Q: What are the two sequences?

A: The target is the energy transducer TonB from Nitrospira: MPSIRESIRLVNRPTPRAREAIVSRILHADYGWLAEMLFAKVEQSKRYPTFAKSRRWQGNVMLQAVIHEDGSISDITIVTPSGHSILDLDAVALLEQASPVQLKYPLGQSHVVVHIPIGYRLE

The starting binder is a nanobody: QVQLVESGGGLVQTGDSLRLSCAASGRTFGLLLMGWFRQAPGKERELVAAIFSSGSTTYYADFAKGRFTISRDNAKNMLYLRMSSLKPEDTAVYYCAALDRGRSYSNGDLFDYWGQGTQVTVSS

Numbering is sequential along each chain, not by antibody convention. All structures and binding effects here are computed, not measured.

Q: Where is the site?

A: It centres on the target's helix from S85 to Q97, flanked by R47 through F51, I76 and I78. The binder covers the helix's hydrophobic L89, V92 and A93, while its CDR3 residues R103 and Y105 engage target D90.

Q: How would a candidate with S54→F + R103→S + Y105→F + D109→V fare against the starting sequence?

A: Likely worse. Binder R103 loses its salt bridge to target D90, Y105 its hydrogen bond there, and S54 its bond to target E96. The replacements hardly engage, and the pose moves.

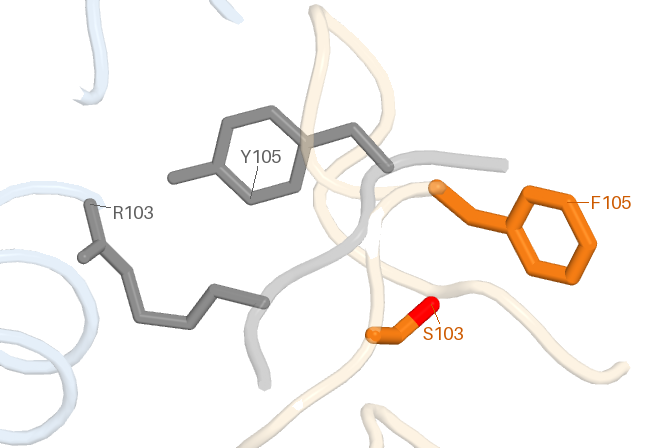
Y105→F and R103→S, with old side chains gray and new ones orange; target residues, blue in close-ups, are too distant to appear. Dashes in these pictures mark polar contacts in a single prediction; the text follows the consensus of the predictions, so the two can differ.

Q: Should Y105→I + L110→S be avoided?

A: Yes, predicted binding drops sharply. Isoleucine has no hydroxyl for target D90, and small, polar serine gives up leucine's hold on target F51, I86 and L89. The binder repositions.

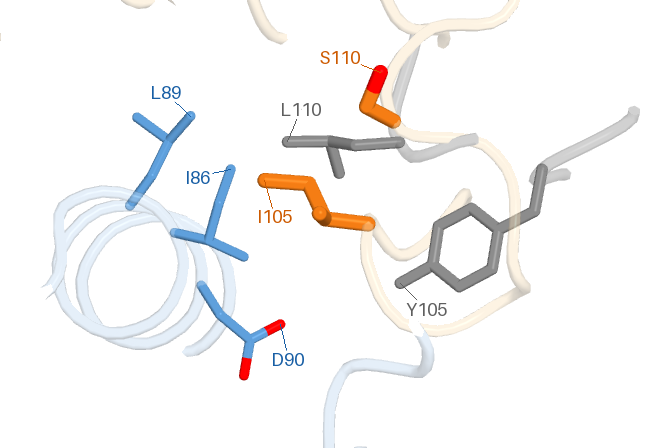
Y105→I and L110→S with target I86, L89 and D90.

Q: Is G55→L + D109→E likely to hurt?

A: No, it should help, and this becomes the parent sequence. Binder L55 makes no lasting contact and E109 only grazes target F51 and R55. The benefit may be indirect, as binder T57 and Y59 settle against target I76 and I78.

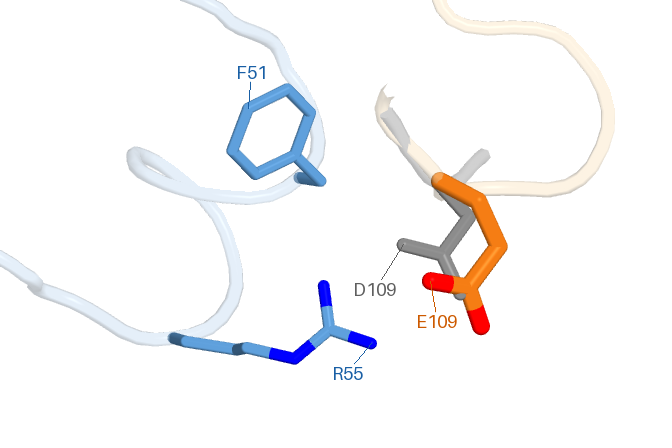
D109→E with target F51 and R55.

Q: Any binding penalty from A50→T + S56→T + S104→N + G108→N?

A: Yes, a large predicted one. Binder position 50 eases away from target L89, and positions 56 and 108 lose hydrogen bonds to target D75 and R55. The bulkier replacements may fit poorly.

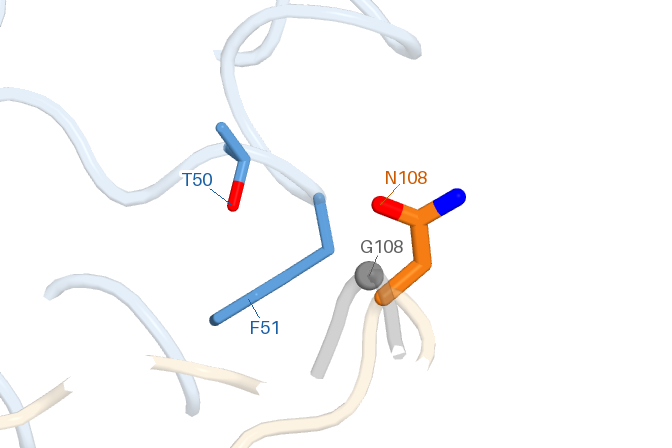
G108→N with target T50 and F51.

Q: Is the binder improved by L32→D + S54→R + S56→R + S104→R?

A: It appears not; modelled binding worsens greatly. Binder R104 gains a salt bridge to target D90, but neighbouring R103 loses hydrogen bonds. Charged D32 abandons leucine's contact with target A93 and Q97, and R56 loses target D75.

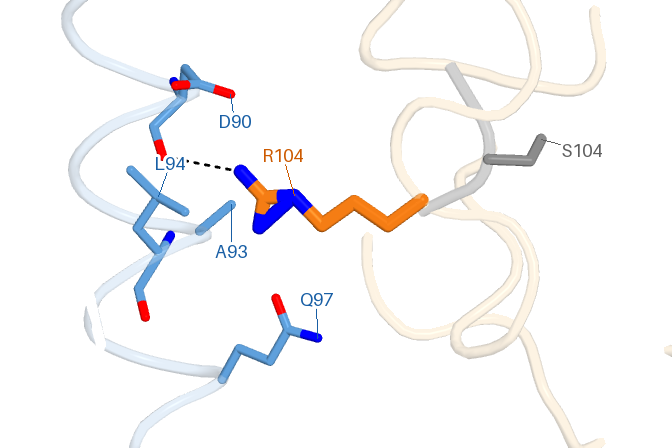
S104→R with target D90, A93, L94 and Q97.

Q: How would S54→D + L99→I + R103→Y + Y105→P compare with the parent sequence?

A: Likely far worse, with no reliable placement on the target. Plausibly, removing the binder's arginine and tyrosine leaves target D90 unpartnered, while D54 repels target E96.

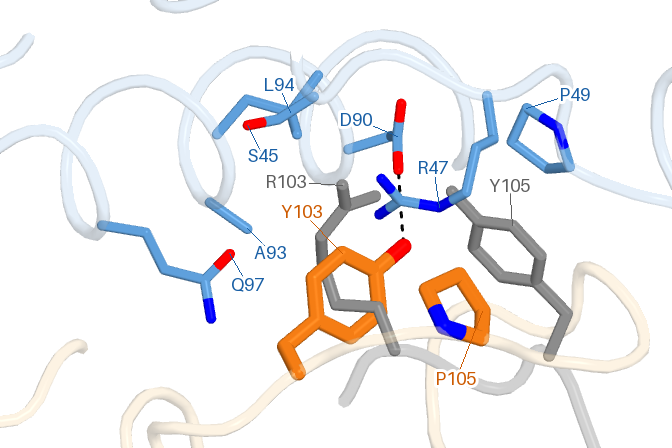
R103→Y and Y105→P with target R47, P49, D90 and Q97.

Q: Should T57→I + Y105→W be avoided?

A: Yes, computed binding drops. Binder I57 still meets target I76 but cannot keep threonine's hydrogen bond to E96. Tryptophan leaves target P49 and F51 and no longer hydrogen-bonds to D90, and the pose changes.

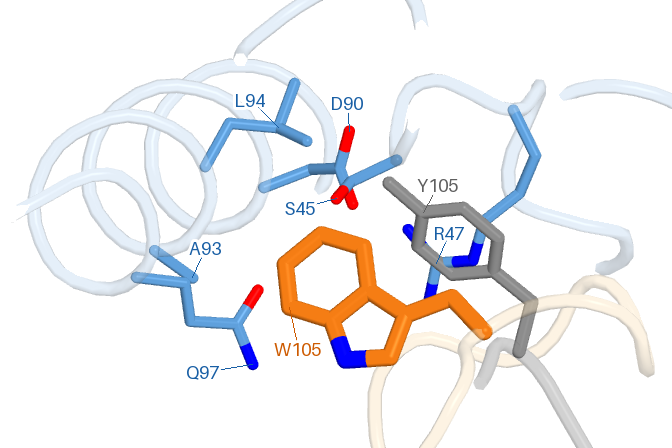
Y105→W with target R47, D90 and Q97.

Q: Would L110→H + F111→I harm the interaction?

A: Yes, it likely hurts badly. Both original binder residues cover target L89. In a rearranged complex, I111 disengages and H110 moves toward target R47 through P49. Its new hydrogen bond to D90 apparently cannot offset the lost hydrophobic contact.

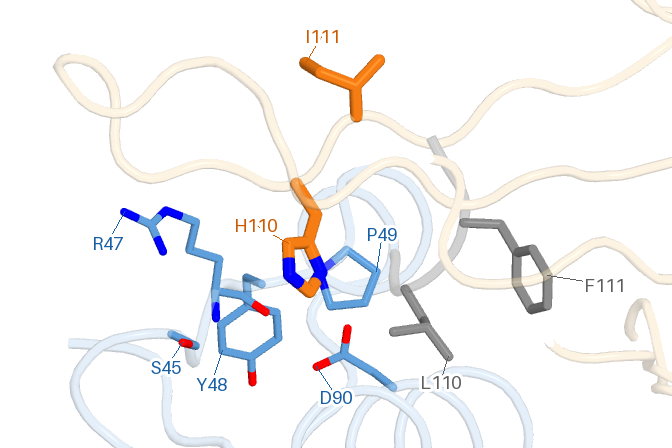
L110→H and F111→I with target R47, Y48, P49 and D90.

Q: Any penalty from F52→H + S54→R + S104→D + L110→V?

A: Yes, a heavy one is predicted, and no dependable pose emerges. Binder F52 lies over target V92 and A93, and L110 over I86 and L89; polar histidine and shorter valine probably cover them less well.

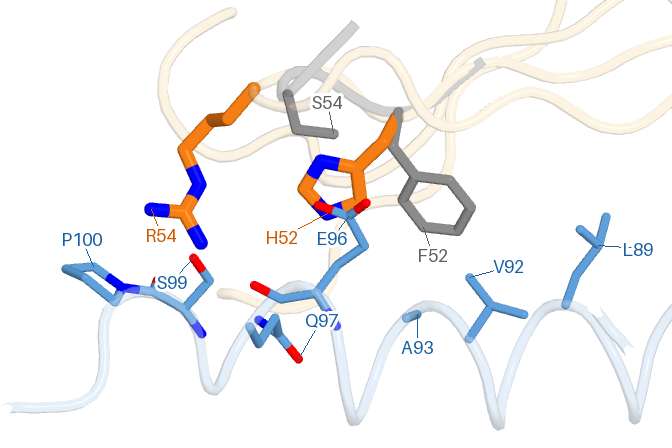
F52→H and S54→R with target L89, V92, A93 and E96.

Q: Is the binder improved by S53→I + S56→G + N107→D + L110→F?

A: The predictions say so, making this the parent sequence. Binder F110 keeps target I86, L89 and D90, and an aromatic ring plausibly suits that largely hydrophobic patch. The other mutated residues make no lasting contact, and the bond to target D75 goes, but binder L55 now reaches target I76 and E96. No mutation can be credited alone.

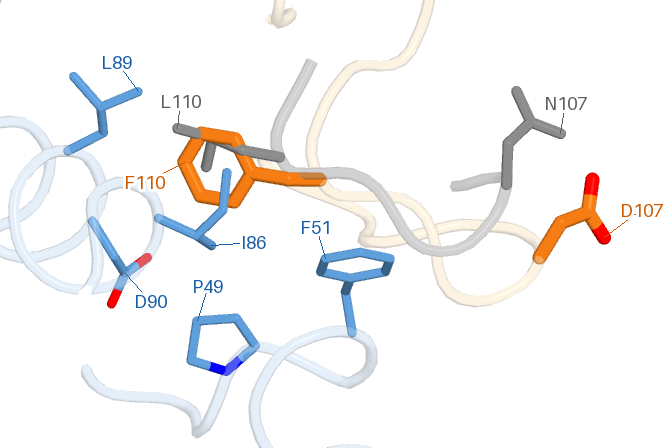
L110→F and N107→D with target F51, I86, L89 and D90.

Q: How would L32→W + F52→L + L55→Y + Y59→D fare?

A: Likely far worse, without a trustworthy pose. All these binder positions touch the target. Y59→D looks especially costly, replacing a ring that hydrogen-bonds to target D88 with a like charge.

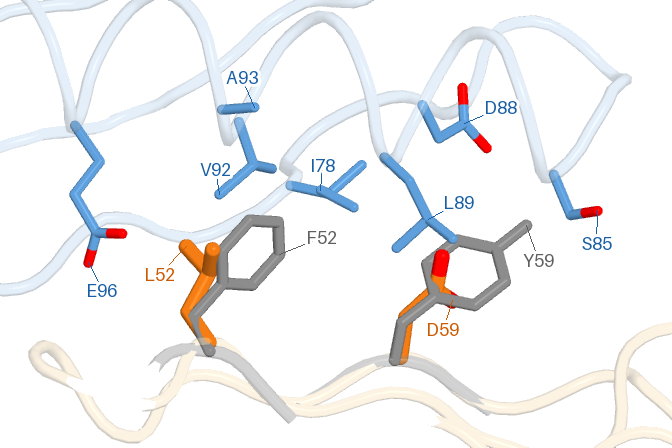
Y59→D and F52→L with target I78, D88, L89 and V92.

Q: Should F52→V + L55→N + G108→H + F110→V be avoided?

A: Yes, expected binding falls steeply. Both valines lose target L89, V52 also loses V92 and A93, and N55 merely brushes E96. The binder shifts, and H108's new hydrogen bonds to target T50 seem insufficient compensation.

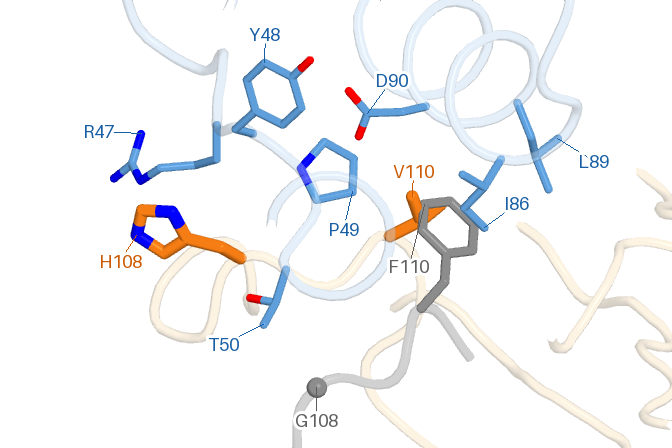
F110→V and G108→H with target T50, I86, L89 and D90.

Q: Is R101→N + R103→N likely to hurt?

A: Yes, it likely does. Binder N101 still hydrogen-bonds to target Q97, but short, neutral N103 loses the salt bridge to D90 and the bonds to S45, R47 and Q97, which is the likelier cause.

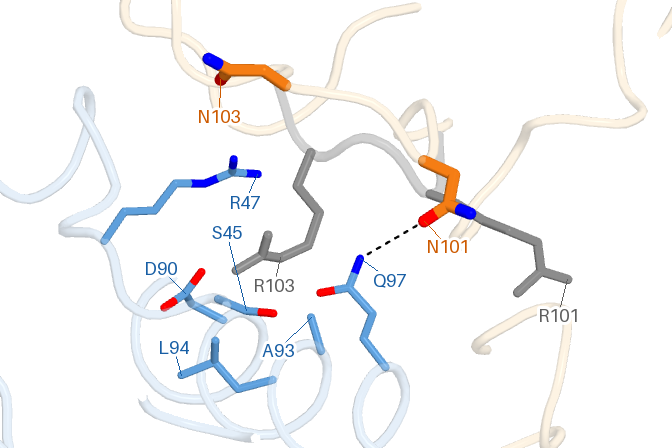
R103→N and R101→N with target R47, D90 and Q97.

Q: Any penalty from Y59→I + Y105→V?

A: Yes, a penalty is predicted. Binder I59 preserves tyrosine's packing but not its hydrogen bond to target D88. V105 retreats from target R47, P49 and T50 and loses the bond to D90. Hydrophobic contact alone seems inadequate for this pair.

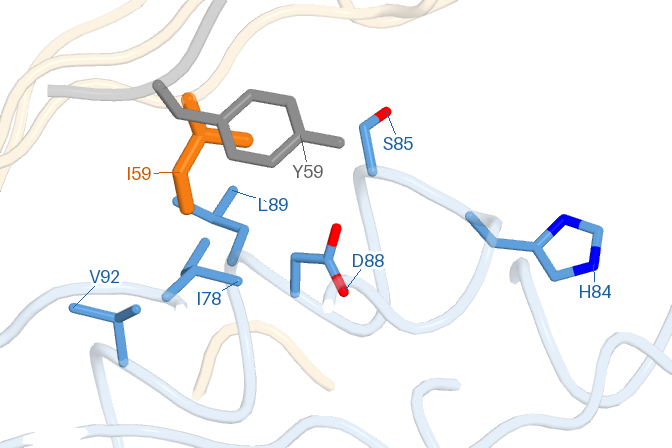
Y59→I with target I78, S85, D88, L89 and V92.

Q: Is the binder improved by L99→P + S104→L?

A: It appears so in the predictions, and this becomes the parent sequence. Binder P99 stays off the target, while L104 gains a backbone-to-backbone hydrogen bond with target T50. Binder L55 also reaches target I73 and S99. A better-shaped CDR3 could explain this, though the contacts cannot establish it.

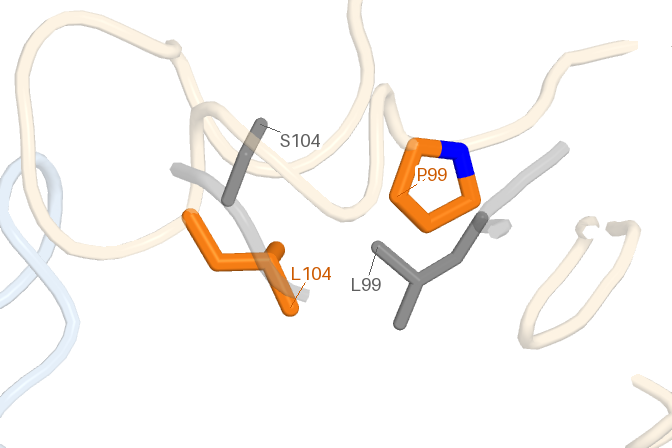
S104→L and L99→P, with no target residue near enough to draw.

Q: How would L55→G + L104→S + E109→D + F110→L compare?

A: Likely far worse. These reversions shift the pose: binder G55 loses target I73, E96 and S99, S104 loses T50, and L110 retains only L89. D109 gains hydrogen bonds to the target backbone, apparently too little in return.

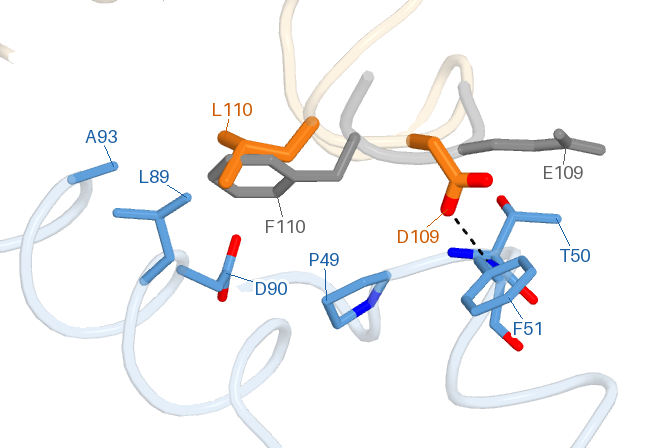
F110→L and E109→D with target T50, F51 and L89.

Q: Should F52→K + G56→Y be avoided?

A: Yes, predicted binding drops greatly, with no convincing placement. Lysine would put a charge where binder F52 covers target L89, V92 and A93, and tyrosine may crowd glycine's spot near E96.

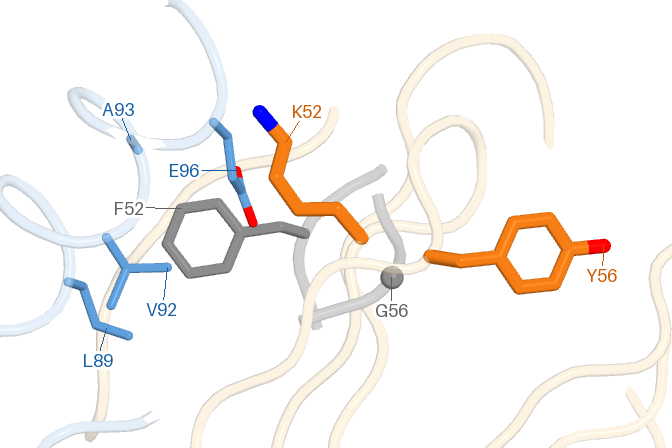
F52→K and G56→Y with target L89, V92, A93 and E96.

Q: Is L55→G + F110→L likely to hurt?

A: Yes, probably severely, even with binder L104 and E109 retained. Position 55 again disengages, L110 loses target P49 and I86, and the backbone bonds from binder T57 and L104 disappear. The larger side chains may together support the surrounding contacts.

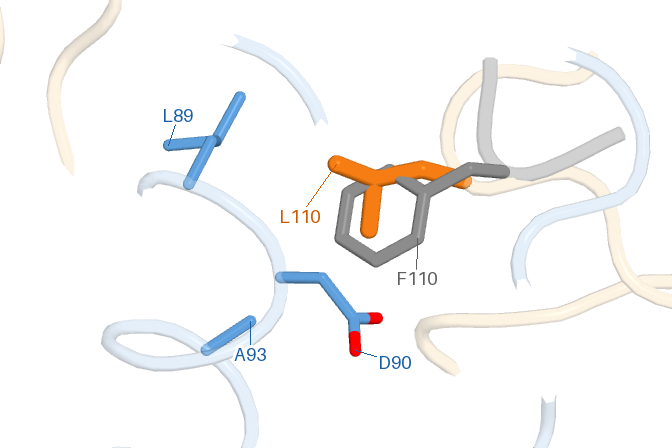
F110→L with target L89, D90 and A93.

Q: Which design comes out best?

A: The one carrying S53→I + G55→L + S56→G + L99→P + S104→L + N107→D + D109→E + L110→F. It is predicted to bind far better than the start, with a confidently modelled interface: QVQLVESGGGLVQTGDSLRLSCAASGRTFGLLLMGWFRQAPGKERELVAAIFISLGTTYYADFAKGRFTISRDNAKNMLYLRMSSLKPEDTAVYYCAAPDRGRLYSDGEFFDYWGQGTQVTVSS

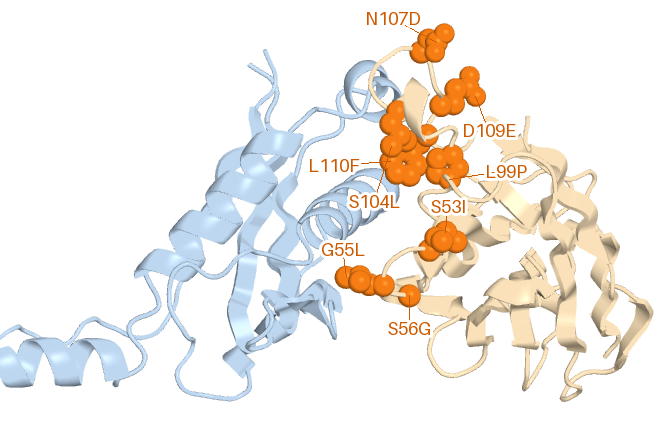
The final complex, with the target pale blue, the binder pale orange and mutated side chains as orange spheres.

Q: What does this target want from a binder?

A: The predictions favor broad hydrophobic cover of its helix: binder F52 over L89, V92 and A93, F110 over I86 and L89, and F111 and L32 alongside. Binder L55 extends the interface to target I73 and S99.

Around that core, they favor side chains that both pack and hydrogen-bond: binder Y105 at target D90, T57 at E96, and Y59 beside D88, although that last bond comes and goes. CDR3's backbone pairs with target T50. Every candidate replacing binder R103 fares worse, though it is not among the final design's main contacts.

The predictions disfavor shrinking the hydrophobic anchors, making them polar or charged, or replacing the tyrosines. Since the mutations come in groups, each position's share remains an inference.